# Fitting a minibinder to ribonuclease VapC

A tryptophan marks this site on VapC, a bacterial ribonuclease. It sits in a helix beside an isoleucine and an arginine, with acidic side chains nearby. The binder has 85 residues and meets the site mostly through its third helix. Every structure and binding effect described here is a computational prediction, with nothing measured.

Target sequence: MLIDTDVLIWHLRGNARAEGVIERGATKAISVVTYMEIAQGLRNKEEARRWQSLLANFDISVLQIEERVSSKAMFWMDEFALSHGLEIPDALIAATAETHGLVLLTGNSSDYRFLPGLTIKPFKP

Starting binder: QLSSAYYAPPEALRRFERALDRIYEEAARKAVRKSQGNDPMLLTYYFVKAYVKAGRMAARRLGVPPALADRYLDEGVREYRRELQ

Modelled complex:
Amino acid sequence: MLIDTDVLIWHLRGNARAEGVIERGATKAISVVTYMEIAQGLRNKEEARRWQSLLANFDISVLQIEERVSSKAMFWMDEFALSHGLEIPDALIAATAETHGLVLLTGNSSDYRFLPGLTIKPFKP
Amino acid sequence: QLSSAYYAPPEALRRFERALDRIYEEAARKAVRKSQGNDPMLLTYYFVKAYVKAGRMAARRLGVPPALADRYLDEGVREYRRELQ
Repeated sequence: MLIDTDVLIWHLRGNARAEGVIERGATKAISVVTYMEIAQGLRNKEEARRWQSLLANFDISVLQIEERVSSKAMFWMDEFALSHGLEIPDALIAATAETHGLVLLTGNSSDYRFLPGLTIKPFKP
Repeated sequence: QLSSAYYAPPEALRRFERALDRIYEEAARKAVRKSQGNDPMLLTYYFVKAYVKAGRMAARRLGVPPALADRYLDEGVREYRRELQ
């Protein structure tokens, strides 16, 4: 599964549902966009240590933006930016999930559900 | 240098600024609902997503060029972050 940014933030804040869903997941990955979004929001060294521990403890892979990911995201921006307000971070996260054949675990289902070929697992904190 | 990329008529800018005031408050309320509390990281994450998306849609509707709109949106995000400190 590809884990969206909000789910990881909930986990970092001790949410039991986020802990349970991430713990039970078989293959865990995040987009490099999610990695950067969390890094940008860290406030101190203690939070940075918790973030690195989360990645290590659950063996979470960071998936880079390969050419086919950026191409898919570009296509979706052309199709959905004007009509649905699709934003670049969401396009890249969703394209990472779609191109890798991964289910996207997210509490932001409404930001993604119009994207064809994307499988979404909703998260409720 | 594309000077037209940074210009909108004054009336369009006034309408855009009023729209951003409403969008700011709506995004802040949504951030509180989505975060279920006062966690600054969750509040900032949800605010930025809602504010930037709605703000760009408003800019397109009102004829404000994207580069100019993004300057206003960056300032609103900085303001929100300051208020959380």

Each design mutates the binder and is compared with the working design, the best one so far.

## The third helix and its neighbors

Binder Thr44, in the third helix, has no steady contact with the target. What does the larger ring of Thr44→Tyr do? The design ranks about level and is set aside. Tyr44 finds no steady partner either. Elsewhere, binder Arg81 gains a hydrogen bond to the backbone of target Gln40, while binder Met41 loses contact with target Leu42.

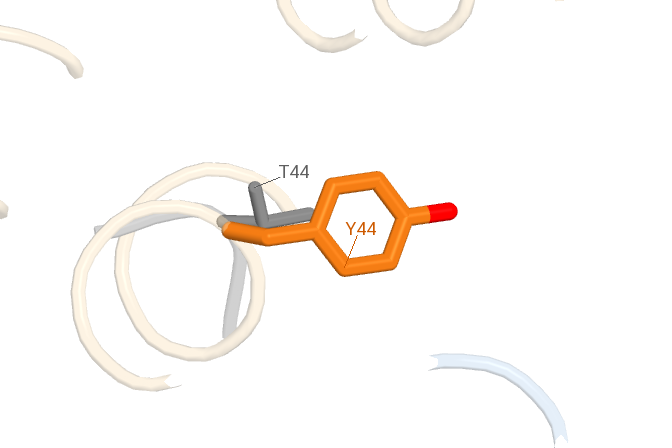
Thr44→Tyr, with no target residue near enough to draw; close-ups show old side chains in gray, new ones in orange and target residues in blue. Here and below, any dashes link polar atoms that lie close in one sampled model; the text follows the consensus of the predictions, so the two can differ.

How does Ser35→Lys/Val52→Gln fare? Ser35, in the second helix, grazes target Trp10, and Val52, in the third, grazes target Glu87. Computed binding goes down sharply. Both replacements remain marginal contacts, and binder Tyr46 stops packing against target Asp6, which hardly explains so large a fall.

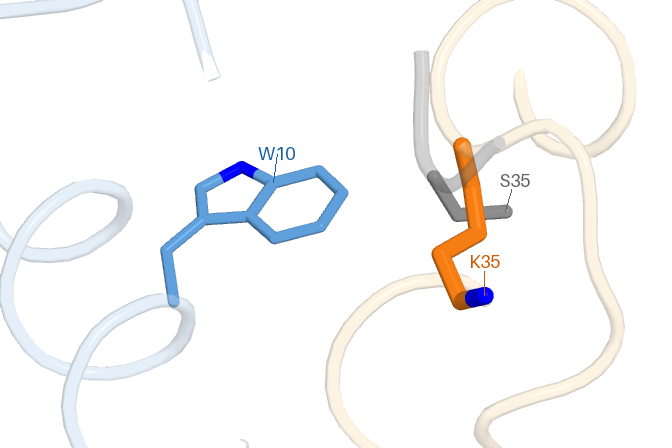
Ser35→Lys beside target Trp10.

Binder Tyr46 rests on target Asp6 and hydrogen-bonds to Trp10, while binder Lys53 lies against target Gly85 and forms a salt bridge with Asp111. What follows from Tyr46→Leu/Lys53→Arg? The design scores far below the working one. Arg53 keeps the lysine's contacts and adds backbone hydrogen bonds to target His84 and Gly85, but Leu46 holds nothing steadily. Binder Lys34 also replaces Tyr45 in bonding to target Asn108. Losing the tyrosine's ring and hydroxyl is the likelier cost, though neither mutation is tested alone.

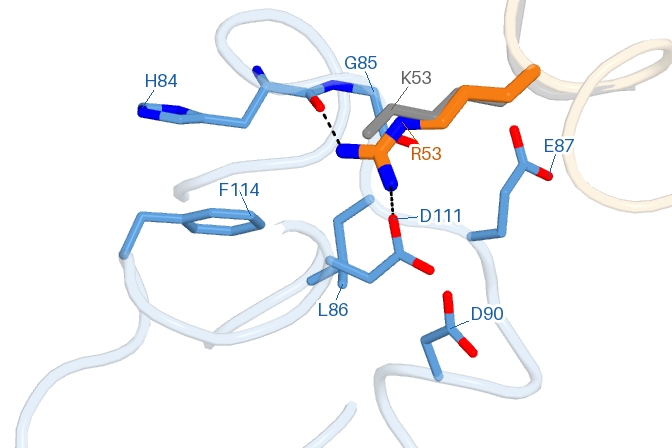
Lys53→Arg near target His84, Gly85 and Asp111.

Does added positive charge matter in Asn38→Lys/Val52→Arg? The binder's loop residue Asn38 has no steady partner, and Val52 only skims target Glu87. Computed binding stays about the same, and the pair is not kept. Lys38 remains free and Arg52 makes no salt bridge, so nearness to an acid does not guarantee pairing.

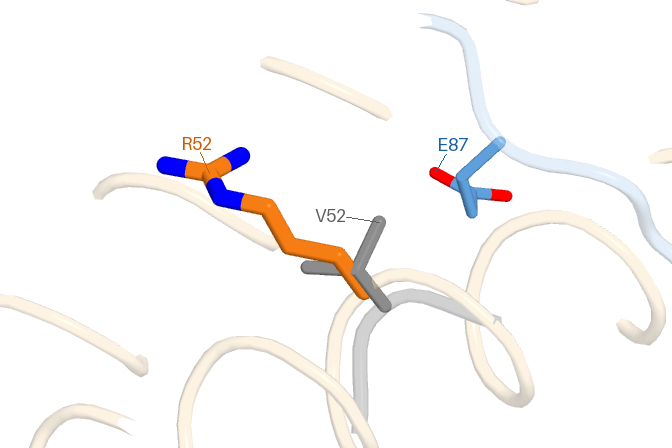
Val52→Arg beside target Glu87.

Ser35→His/Met57→Ile changes binder residues that brush target Trp10 and Gly85, respectively. How much do such light contacts count? By the model, this design is far less likely to bind. It cannot be placed on the target with confidence, so there are no reliable contacts to explain the result.

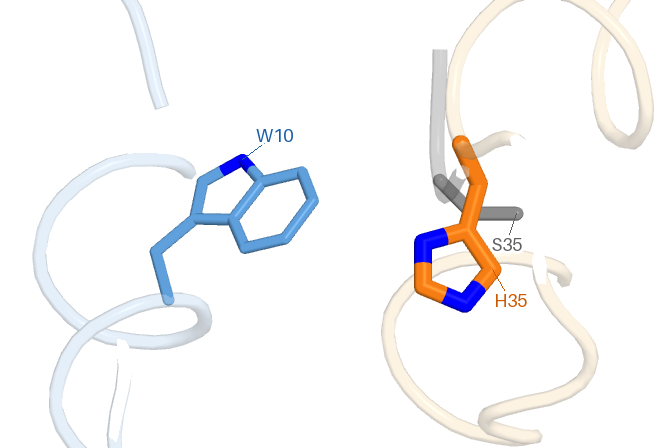
Ser35→His near target Trp10.

## Facing Ile9, Arg13 and Glu87

Binder Met41, early in the third helix, packs against target Ile9 and Leu42. What happens with the shorter, polar side chain of Met41→Asn? The design ranks lower. Asn41 only grazes target Ile9, Gly41, Arg43 and Glu47, and binder Tyr46 loses its packing on Asp6. A flexible, nonpolar side chain probably fills this hydrophobic patch better.

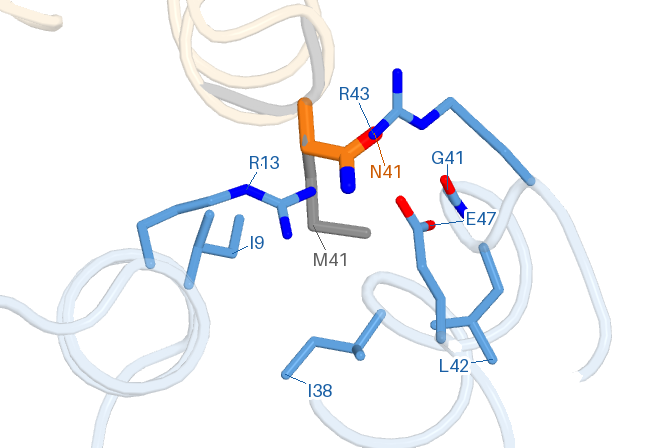
Met41→Asn among target Ile9, Gly41, Leu42, Arg43 and Glu47.

Farther along the helix, binder Arg56 forms a salt bridge with target Glu87. Where does Arg56→Leu leave the design? Computed binding goes down. Leucine makes only faint contact with Glu87, suggesting that this carboxylate prefers a polar partner.

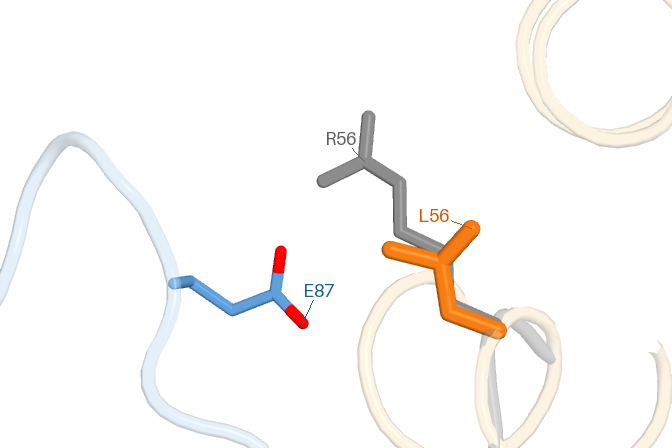
Arg56→Leu beside target Glu87.

What about Leu42→Phe/Tyr45→Glu? Binder Leu42 sits against target Ile9 and Trp10, while Tyr45 covers Thr5, Asp6 and Ile9 and hydrogen-bonds to Asn108. The pair ranks far lower, and the model finds no dependable placement. Glutamate could be repelled by Asp6, or phenylalanine could crowd Trp10, but both explanations are conjecture.

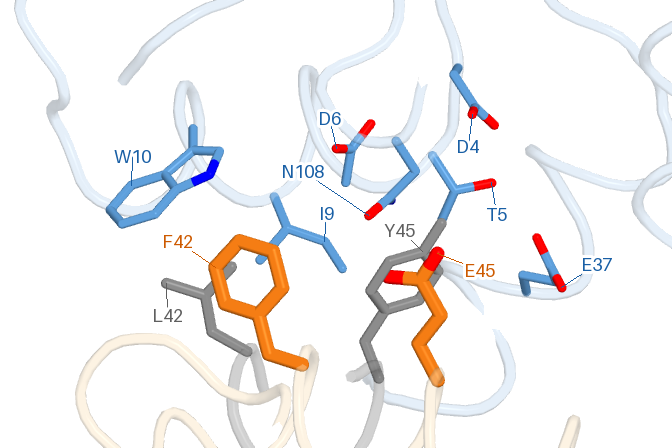
Leu42→Phe/Tyr45→Glu near target Thr5, Asp6, Ile9, Trp10 and Asn108.

In the binder's loop, Gln36 leans on target Trp10, and Asp39 packs and forms a salt bridge with target Arg13. How does the model take Gln36→Glu/Asp39→Ala? It rates the design less likely to bind. Both new residues keep the packing, but alanine cannot pair with Arg13. That loss may be responsible, although the new charge beside Trp10 could also contribute.

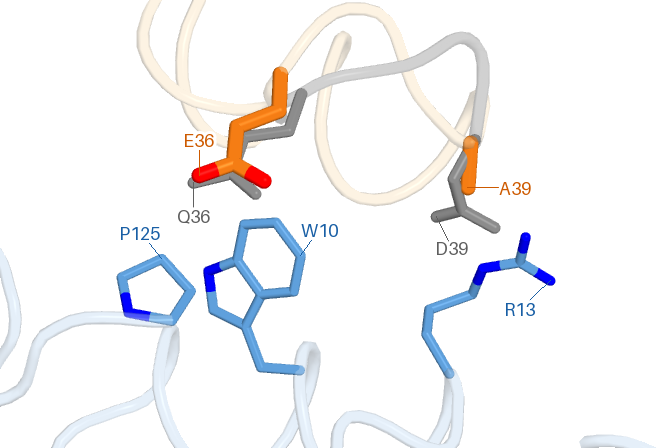
Gln36→Glu/Asp39→Ala beside target Trp10 and Arg13.

## The middle of the third helix

Thr44→Tyr/Val52→Ala enlarges a binder residue with no steady contact and shrinks one at the fringe of target Glu87. What is the combined effect? Computed binding goes up, and this becomes the working design. Tyr44 still has no steady partner, and Ala52 stays marginal. Binder Arg81 again reaches the backbone of target Gln40, while binder Met41 and Tyr46 lose their packing on target Leu42 and Asp6, respectively.

Since Tyr44 alone changed little, Ala52 appears to matter, by itself or in combination. The contacts do not show why, though alanine does favor a helix more than valine.

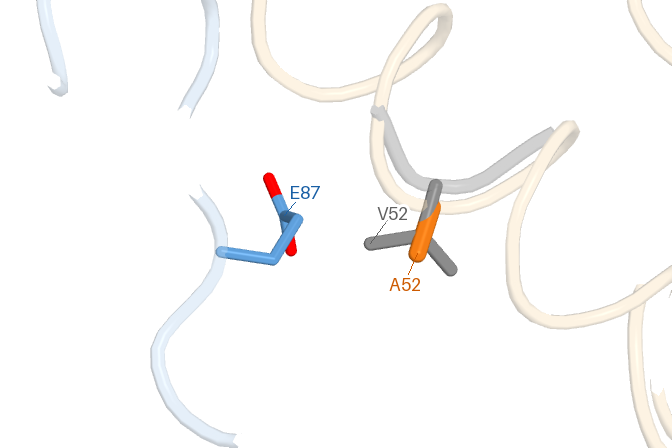
Val52→Ala beside target Glu87.

Neither Tyr44 nor Val48, one turn along the binder helix, steadily touches the target. What comes of Tyr44→Trp/Val48→Arg? The design scores above the working one and takes its place. Trp44 packs against target Gln40 and Gly41, and Arg48 forms a salt bridge with target Glu37. Binder Met41 now packs on target Ile38 and Gly41, and binder Arg81 bonds to that glycine's backbone. A broad ring plausibly suits the surface a glycine leaves open, and a long cation suits the acid, but their shares cannot be separated.

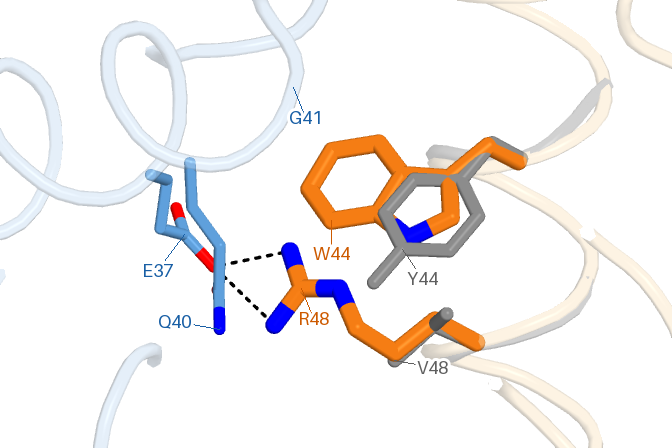
Tyr44→Trp/Val48→Arg against target Glu37, Gln40 and Gly41.

## The flanks of the interface

In this working design, binder Lys34 hydrogen-bonds to the backbone of target Gly107, and Ser35 has a backbone hydrogen bond with target Arg13. What does Lys34→Glu/Ser35→Glu do at this end of the second helix? Computed binding drops steeply. Glu35 gains a salt bridge with Arg13, but Glu34 gives up Gly107 and merely brushes Trp10. Binder Gln36 also loses Trp10, and binder Leu42 loses Arg13. The new charge pair apparently cannot offset the disturbance around it.

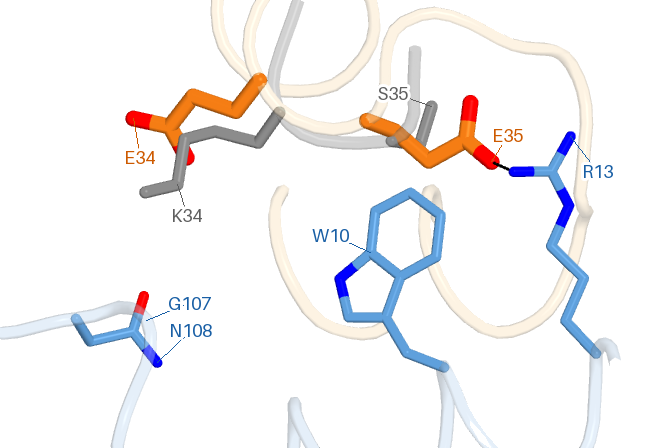
Lys34→Glu/Ser35→Glu near target Trp10, Arg13 and Gly107.

Binder Arg48 and Arg56 pair with target Glu37 and Glu87, respectively. How do the substitutes in Arg48→His/Arg56→Lys compare? They rank far lower. Lys56 preserves the salt bridge and packing, whereas the shorter, usually neutral His48 scarcely reaches Glu37. Binder Arg81 also loses its bond to target Gly41, and binder Met41 replaces Leu42 against Arg13. Position 48 is the likelier source of the fall.

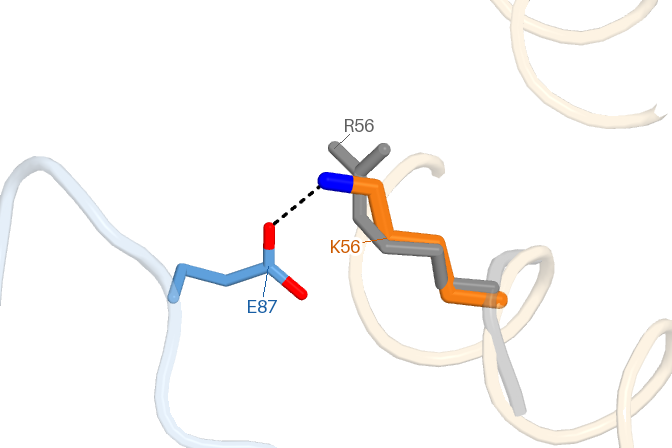
Arg56→Lys beside target Glu87.

Ser35→Ala/Ala52→Leu alters the binder serine bonded to target Arg13 and the alanine at the edge of Glu87. Does the ranking move? It holds roughly steady, and the working design stays. Ala35 loses the bond and skims Trp10, while Leu52 remains marginal. Binder Lys49 and Met57 gain packing on target Asn108 and Gly85, respectively. Smallness at position 52 is evidently not a strict requirement.

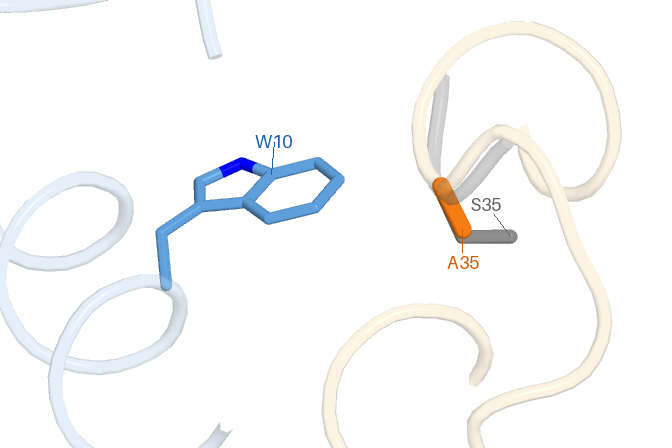
Ser35→Ala near target Trp10.

Binder Asp39 now rests on target Arg13, and binder Leu42 on Ile9, Trp10 and Arg13. What is the result of Asp39→Gly/Leu42→Arg? The model finds binding much less likely. Gly39 has no steady contact, and Arg42 keeps the packing but brings its positive charge close to Arg13. Binder Arg81's bond to target Gly41 goes too. Repulsion and a floppier loop could both contribute.

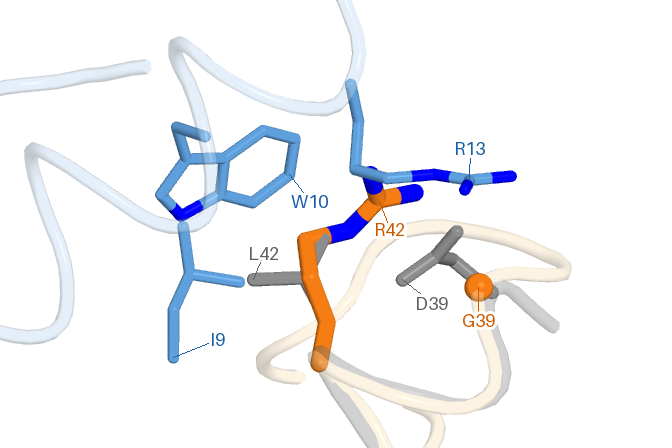
Asp39→Gly/Leu42→Arg near target Ile9, Trp10 and Arg13.

Does Glu17→Leu matter, at a second-helix position with no steady target contact? The design scores about the same and is not adopted. Leu17 is equally disengaged, which probably explains the indifference.

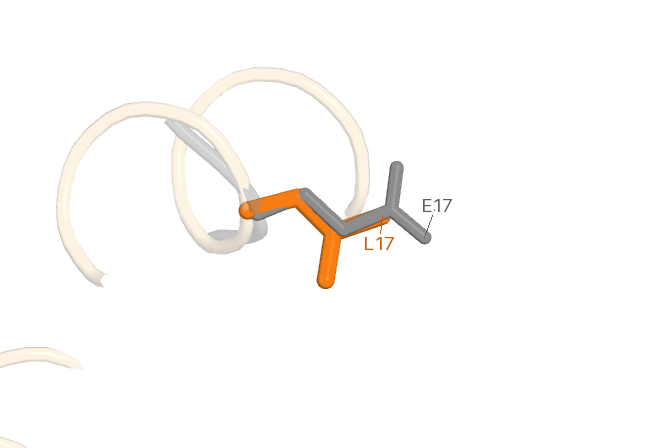
Glu17→Leu, with no target residue close enough to show.

## Around Gly41, Glu87 and Trp10

Binder Met41 nestles against target Ile9, Ile38 and Gly41. How does Met41→Arg, long but charged, perform? It scores below the working design. Arg41 trades those contacts for target Leu12 and approaches the like charges of Arg43 and Arg50, while binder Arg81 loses its bond to Gly41. Together with the asparagine result, this suggests the position prefers a nonpolar side chain.

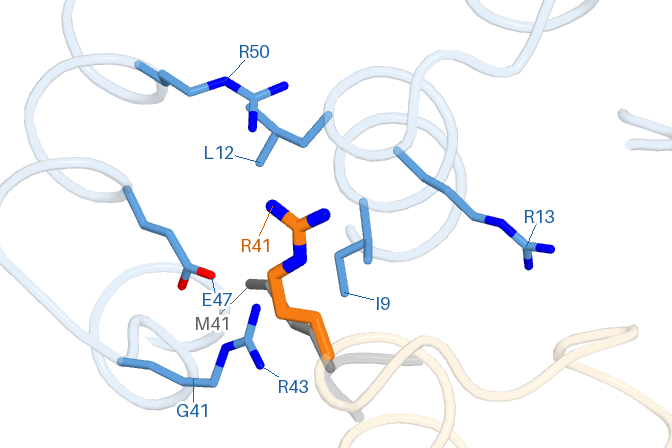
Met41→Arg among target Ile9, Leu12, Arg43 and Arg50.

Binder Arg56 packs against target Glu87 as well as pairing with its charge. What does Arg56→His bring? The design ranks higher and becomes the working design. His56 keeps the packing and exchanges the salt bridge for a hydrogen bond. A compact ring may satisfy Glu87 with less loss of flexibility than arginine, while supplying the polar contact that leucine lacked.

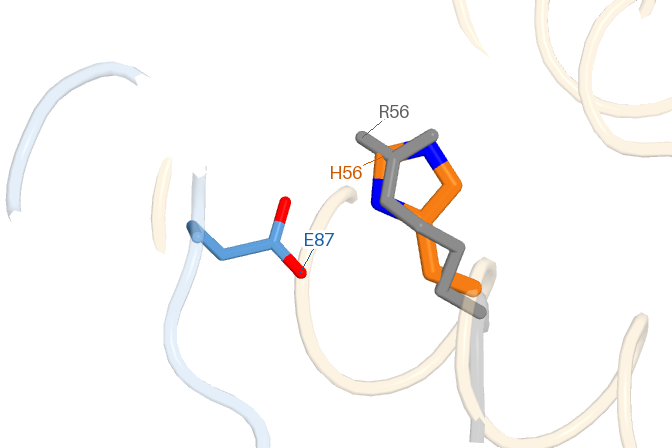
Arg56→His beside target Glu87.

Binder Leu42 lies on target Ile9, Trp10 and Arg13. Binder Arg81, in the fourth helix, packs on target Gly41 and hydrogen-bonds to the backbone from Gln40 to Leu42. How does Leu42→Glu/Arg81→Asn turn out? Computed binding falls a long way. Glu42 retains the packing and gains a salt bridge with Arg13, but Asn81 has no steady contact, and binder Met41 shifts from target Ile38 to Leu42. Lost backbone bonds, a charge on a hydrophobic patch, or both may be the cause.

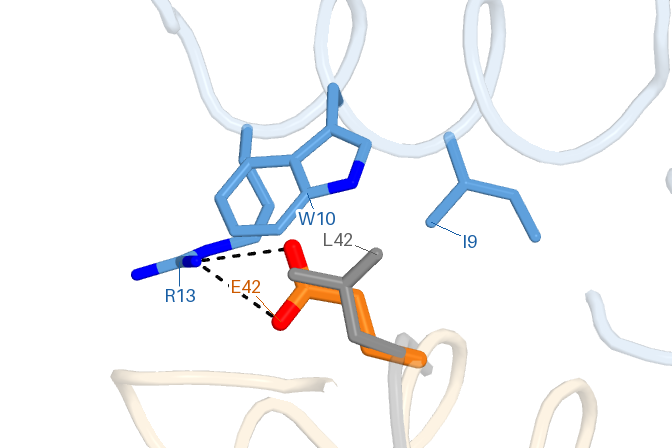
Leu42→Glu near target Ile9, Trp10 and Arg13.

## What the target wants

The best design overall carries Thr44→Trp/Val48→Arg/Val52→Ala/Arg56→His. It ranks far above the start, and its interface is predicted with confidence.

Final binder: QLSSAYYAPPEALRRFERALDRIYEEAARKAVRKSQGNDPMLLWYYFRKAYAKAGHMAARRLGVPPALADRYLDEGVREYRRELQ

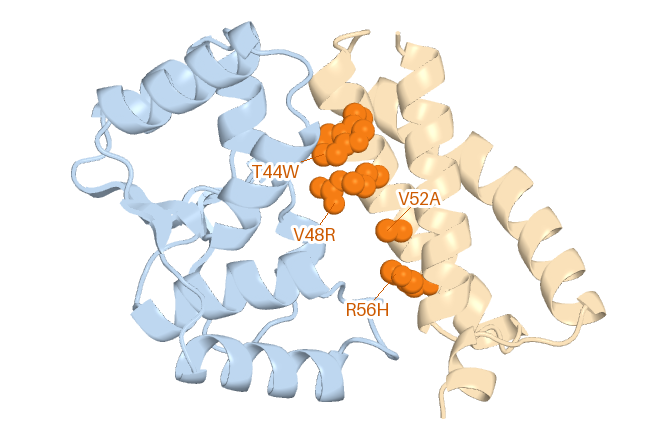
The final complex, with the target pale blue, the binder pale orange and side chains that differ from the start as orange spheres.

The predictions favor nonpolar binder residues, Met41 and Leu42, over target Ile9 and its neighbors, with Tyr45 covering Thr5 and Asp6 and Tyr46 bonding to Trp10. Binder Trp44 supplies a broad ring against target Gln40 and Gly41, where binder Arg81 reaches the backbone.

Around this core, they favor matched polar partners: binder Arg48 for target Glu37, Lys49 for Asp90 and Asp111, Lys53 for Asp111, Asp39 for Arg13, and His56 for Glu87. Many of these are judged only in paired mutations, and Lys49 only from its contacts.

The model disfavors asparagine or arginine at binder position 41 and leucine at 56. Designs that put either charge at 42, remove either tyrosine, or shorten Arg48 or Arg81 also rank much lower, though always with a second mutation present. A new salt bridge is no assurance of better predicted binding when established contacts are lost along with it.